# A helical minibinder against GreA

The starting design is a 66-residue minibinder with three helices, set against transcription elongation factor GreA from candidate-phyla bacteria. The target sequence may be a single domain of that protein.

Target: MNMENVKPQITVEKKYELIEELKRLYNVVKKEIADRLEQSRKDNLSEDDAQLGVILEEKESVDNRIDEISDILENADIIKDKKNCEPGKIEIGSVVKLKQGDKVLDIKLVSSLEADPLKNYLSDKSPLGRKLLKAKIGDTVNVKIRGTETEYKILEVC

Starting design: QSFLEVVRLMNLDKKYEMLRKYLLFMPEDMSPAQRREMREVEKYLDEVMALRKAREKRKKKGGNNQ

In silico complex, binder last:
Amino acid sequence: MNMENVKPQITVEKKYELIEELKRLYNVVKKEIADRLEQSRKDNLSEDDAQLGVILEEKESVDNRIDEISDILENADIIKDKKNCEPGKIEIGSVVKLKQGDKVLDIKLVSSLEADPLKNYLSDKSPLGRKLLKAKIGDTVNVKIRGTETEYKILEVC
Amino acid sequence: QSFLEVVRLMNLDKKYEMLRKYLLFMPEDMSPAQRREMREVEKYLDEVMALRKAREKRKKKGGNNQ
């Protein structure tokens, strides 16, 4: 088992996303739970009541998420971005220039949740994305879609 | 708003390009909602391919491309 003291690494953009989630949990979700707990007191529900049990489980889940976010924000190293492109290394976040025949296109390799063909955001779990993750600058990858095989040459990785 | 809503506004050749791009870019093992969208994309691609084929047939006969 790896026992190293590994600090999470997050981008500035991710940091702001986590801060906004933390604010929502405090300002909206906790207040909503507090209101439900106060209503349970007015209804004289005991701790053994199933309705109160659900509220308390939700409170615990929210508190655990708050603790998790707080730990990340307190301990994480902030990486600026991926300005230092490693030759041939393709990972989530990489911008890749591809040649398909006479066409050149720039794509960004992203997680499946961010994938968007209109923005040229390519999923890491897509037919092309899986091939690119195993490849490096200068390589040629082939992808087969509905019986048609298309060849891409990796021109640049940043 | 949605991918298909945007693509429906495109001309025939652009529709073909974007529908194939969806199949290339989107993950293969996805949420039920994305799986439903994938099926709609595939169905629309079949329609677009049929329309493009019909257009080429009219061009070979010297018909207008309307």

All structures and binding effects here come from computation, not measurement.

The binder's first helix rests F3 and V6 on target L118, while its second gathers M18, K21 and Y22 around target P117. Binder F25 lies among target I107, P117 and N120 to L122, its backbone hydrogen-bonded to that of target S123. The following loop reaches target S112, K125 and R130, and D46 in the third helix forms a salt bridge with target R146.

## The surface from target P117 to I145

Step 1, F3D+K21R+L45F, probably makes a far worse binder than the start. Binder F3 covers target P117 and L118, whereas aspartate loses the proline and brings a negative charge near target D116. Binder R21 keeps the hydrogen bond to target N120 but gives up lysine's packing and hydrogen bond with target P117. Binder F45 gains contact with target R146. Lost nonpolar packing and charge repulsion are plausible causes, though no single mutation can be blamed.

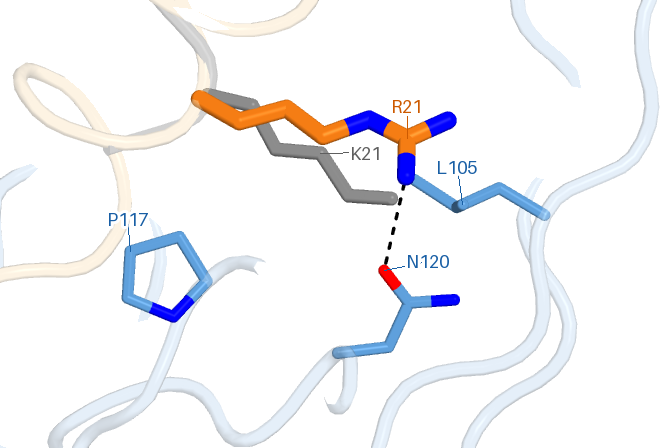
K21R near target L105, P117 and N120, with the old side chain gray, the new one orange and target residues blue. Only one of the repeated predictions is pictured each time, with dashes for its possible hydrogen bonds; the text counts only contacts that most of the models share.

Summed up briefly, the prediction for step 2, R20M+Y22F+F25N, is far worse. The variant has no reliable placement, so its contacts are unknown. All three positions lie in the second helix, and asparagine would put a small polar group where the F25 ring meets a largely nonpolar surface. The starting design stands.

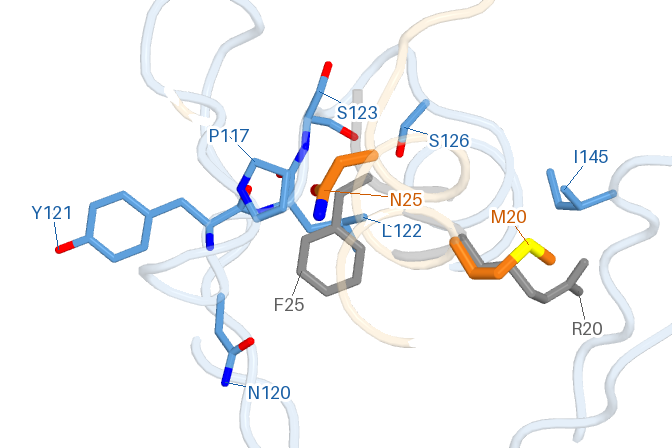
F25N and R20M, overlaid on the earlier pose, with target P117, N120 to S123, S126 and I145.

Under R20M alone, step 3, the interface is predicted to become stronger. Arginine only grazes target I145, T148 and T150, while methionine settles against target I145 and R146. A flexible, uncharged chain probably suits the isoleucine better and avoids placing a positive charge near the target's arginine. This also points to the other mutations as the trouble in step 2. R20M is carried forward in the best design so far.

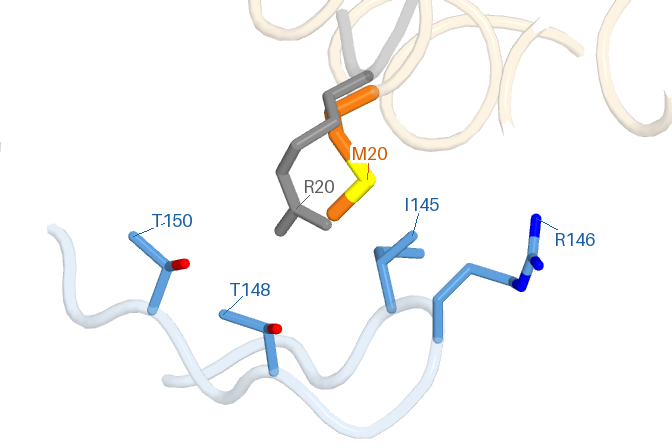
R20M beside target I145, R146, T148 and T150.

## Around target S123 to R130

Step 4, K14E+L24A+E42A, is probably a neutral change and is not kept. In the second helix, L24 touches target L128, V143 and Y152. Alanine gives up that packing, keeps the backbone hydrogen bond to target S126 and adds one to the backbone of target L128. Neighbouring binder F25 also gains contacts with both, so a closer fit may offset the lost bulk. Binder position 14 has no steady contact either way, and A42 makes a backbone hydrogen bond with target R146.

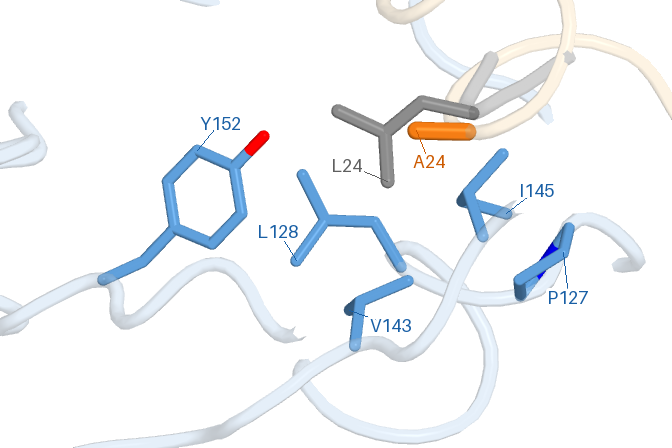
L24A with target P127, L128, V143, I145 and Y152.

In a word, the prediction for step 5, E28D, is neutral. The shorter acid in the binder's loop keeps both the backbone hydrogen bond to target K125 and the salt bridge to target R130. Either length seems to reach, and E28 stays.

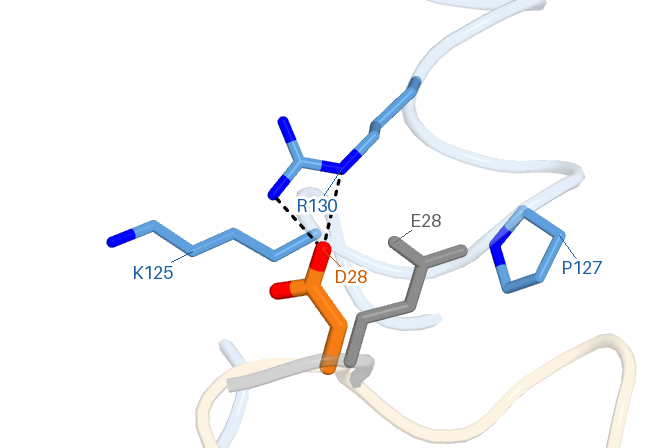
E28D with target K125, P127 and R130.

Under E17D+L24A+E28D, step 6, the modelled interface becomes neither stronger nor weaker. Binder A24 again trades packing for a backbone hydrogen bond to target L128. Binder D17 loses the salt bridge to target K103, and D28 holds target R130 but drops its bond to target K125. Only R20M is carried forward.

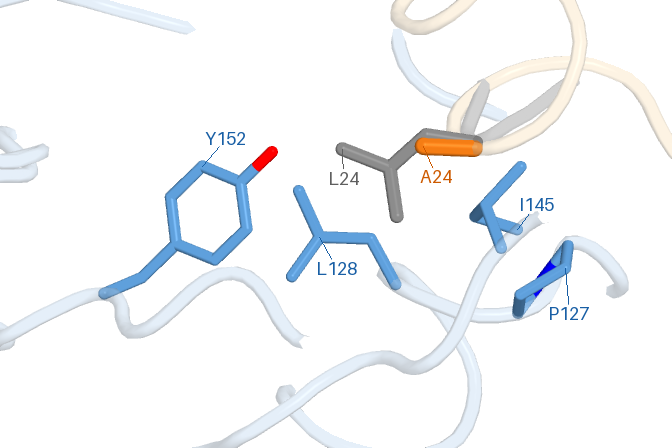
L24A in overlaid binders, with target P127, L128, I145 and Y152.

Step 7, F25I, probably gives a far worse binder. No dependable pose emerges, and this time one mutation is responsible. Phenylalanine spans target I107, P117 and N120 to L122. Isoleucine is also hydrophobic, but it is shorter and branches next to the backbone. The site therefore seems to need the reach and flat shape of the ring, which also fits step 2. F25 stays.

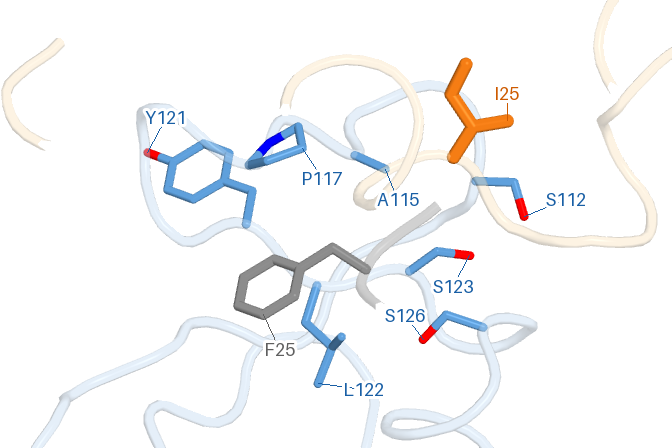
F25I, overlaid on the earlier pose, among target S112, A115, P117, Y121 to S123 and S126.

## The charged residues, target K103 and R146

The word for step 8, E17D, is neutral, as far as the prediction goes. Glutamate in the second helix pairs with target K103, whereas aspartate, one carbon shorter, makes no lasting contact. This salt bridge apparently contributes little, as is common where water competes for the charges. The mutation is set aside.

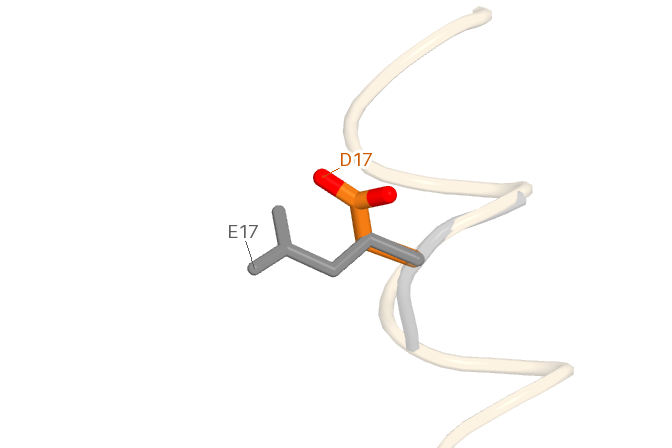
E17D in overlaid binders, with no target residue near enough to draw.

With D46N, step 9, binding is expected to stay about the same. The third helix's salt bridge to target R146 becomes a hydrogen bond, suggesting that a neutral polar partner is enough. The design keeps D46.

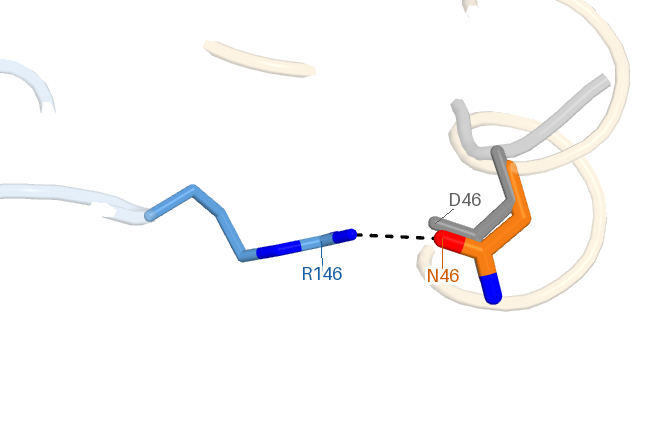
D46N beside target R146.

## The loop at target P117 and L118

Step 10, Y22W, is probably neutral. Both aromatic side chains lie against target P117, and rings generally stack well on proline. The larger tryptophan finds no further partner, and Y22 remains.

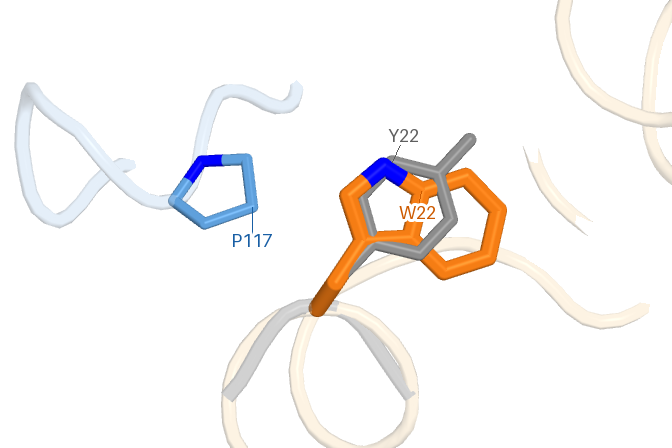
Y22W beside target P117.

One word covers the prediction for step 11, V6I+M38A+E42I: neutral. Binder I6 meets target L118 just as valine does. In the third helix, position 38 has no steady contact and position 42 only brushes target R146, before and after. None of these mutations is kept.

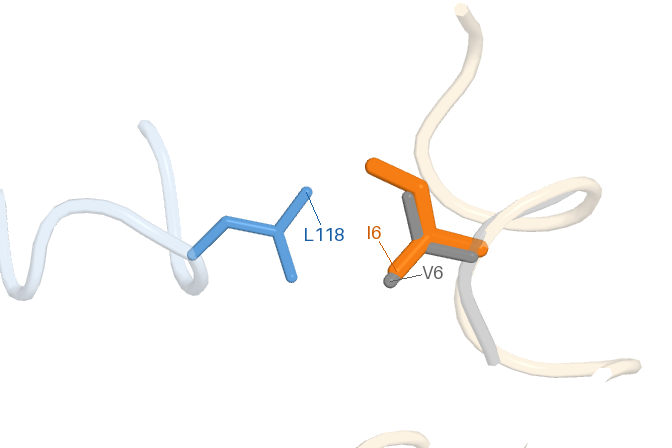
V6I in overlaid binders, beside target L118.

## The end of the binder's second helix and its loop

Under L24A+M30V+E40R, step 12, the interface is predicted to become stronger. In the loop, V30 rests on target S112, where methionine has no steady contact. Binder A24 again bonds to the backbone of target L128, and F25 gains contacts with target S126 and L128. Binder position 40 has no lasting partner as either residue. The gain comes even though binder E28 and D29 lose their salt bridges to target R130 and K125.

Since L24A appears in neutral combinations earlier, V30 is a tempting explanation, but no variant isolates it. All three mutations join R20M in the best design so far.

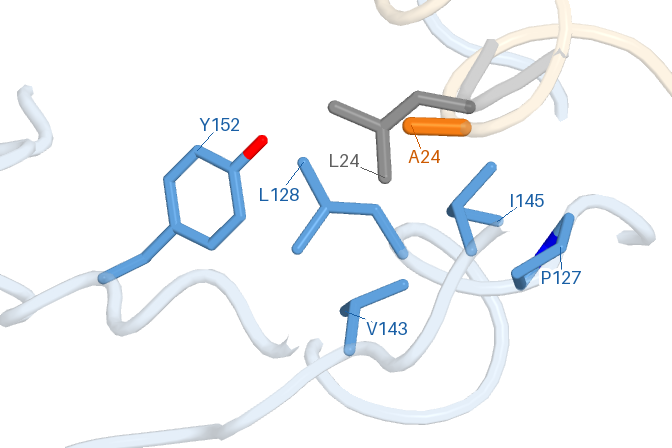
L24A facing target P127, L128, V143, I145 and Y152.

In short, step 13, F3L+E17K+F25K, is predicted to be far worse. The variant cannot be placed with confidence, so any explanation rests on the old contacts. Binder K25 would bring a charge into the ring's nonpolar site, K17 would face the like charge of target K103, and L3 would offer less surface to target P117 and L118. Step 7 suggests that losing F25 could be enough. The combination is dropped.

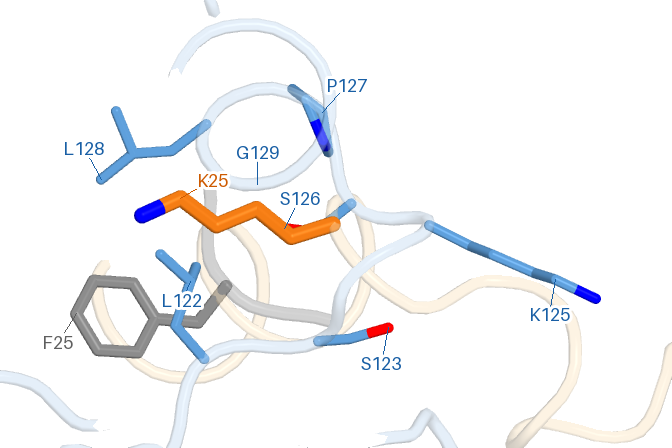
F25K, overlaid on the earlier pose, with target L122, S123 and K125 to G129.

## The flanks at target R146 and L118

Step 14, E42M, comes down to one predicted word, neutral. In the best design so far, binder E42 leans on target R146, while methionine hardly reaches it. That contact seems to matter little, and E42 is retained.

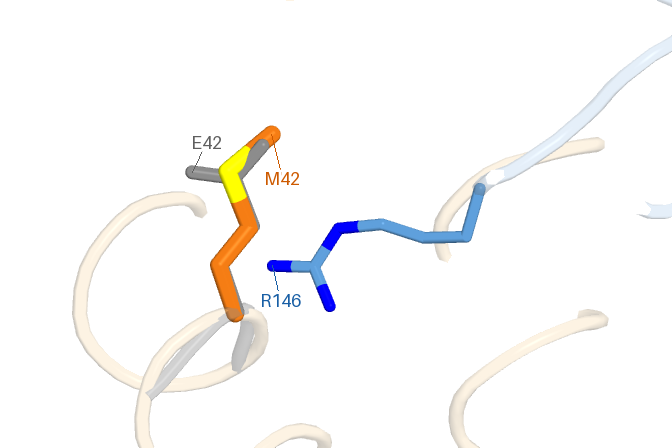
E42M in overlaid binders, near target R146.

Under V6I alone, step 15, the computed interface is neither stronger nor weaker. Both branched side chains touch target L118, and the extra carbon brings no evident benefit, in agreement with step 11. V6 stays.

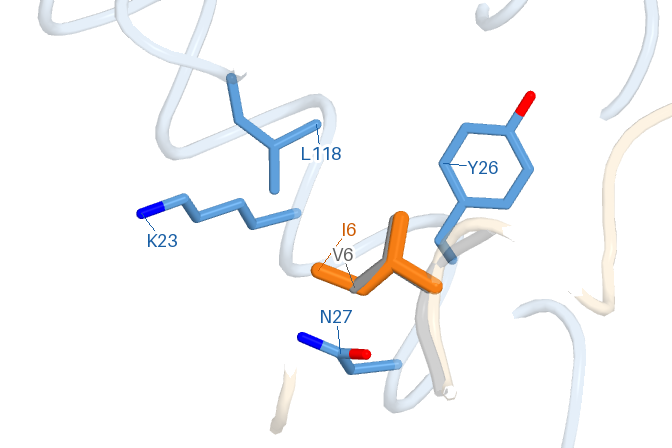
V6I in overlaid binders, with target K23, Y26, N27 and L118.

Step 16, M20I+M26V+E42Q, probably makes a worse binder. In the loop, M26 reaches target A115 and P117, but valine reaches only the proline. Binder I20 still touches target I145, and Q42 exchanges packing on target R146 for a backbone hydrogen bond. Replacing long, flexible methionines with branched residues may loosen the fit, although the effects cannot be separated. These mutations are not adopted.

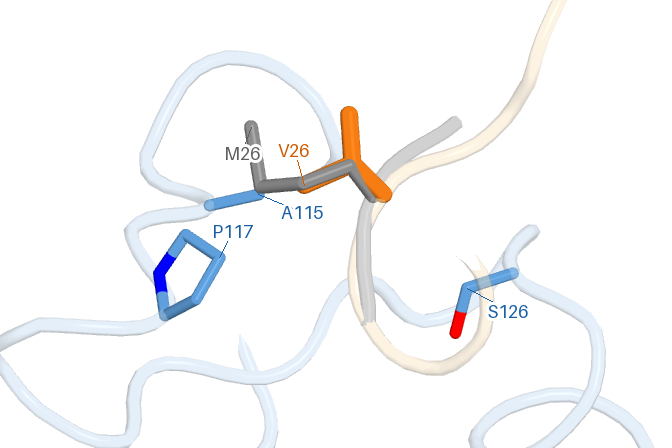
M26V in overlaid binders, with target A115, P117 and S126.

## The interface as a whole

The best design overall comes from step 12 and carries R20M+L24A+M30V+E40R. It is predicted to bind better than the start, with a confidently modelled interface.

Final design: QSFLEVVRLMNLDKKYEMLMKYLAFMPEDVSPAQRREMRRVEKYLDEVMALRKAREKRKKKGGNNQ

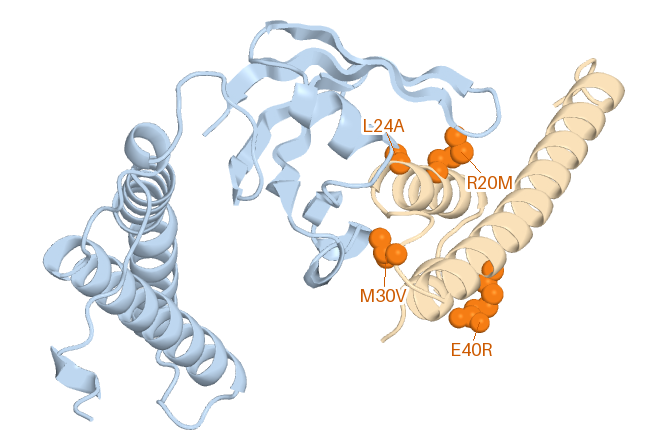
The final complex, with the target pale blue, the binder pale orange and side chains that differ from the start as orange spheres.

Above all, the predictions favor phenylalanine at binder position 25, set among target I107, P117, L122 and L128 and supported by backbone hydrogen bonds. Around it they favor methionine over arginine at position 20, against target I145, and accept tyrosine or tryptophan at position 22. Binder A24, V30 and R40 are favored as a group. Binder F3, K21 and M26 seem worth keeping around target P117, though that evidence comes from combined mutations.

The acids at binder positions 17, 28, 42 and 46 tolerate the substitutions tried, so the modelled interface appears to depend more on nonpolar fit than on salt bridges. The predictions argue against replacing the ring at position 25, even with isoleucine. More tentatively, they disfavor placing an acid near target D116 or swapping the methionines at binder positions 20 and 26 together for branched residues.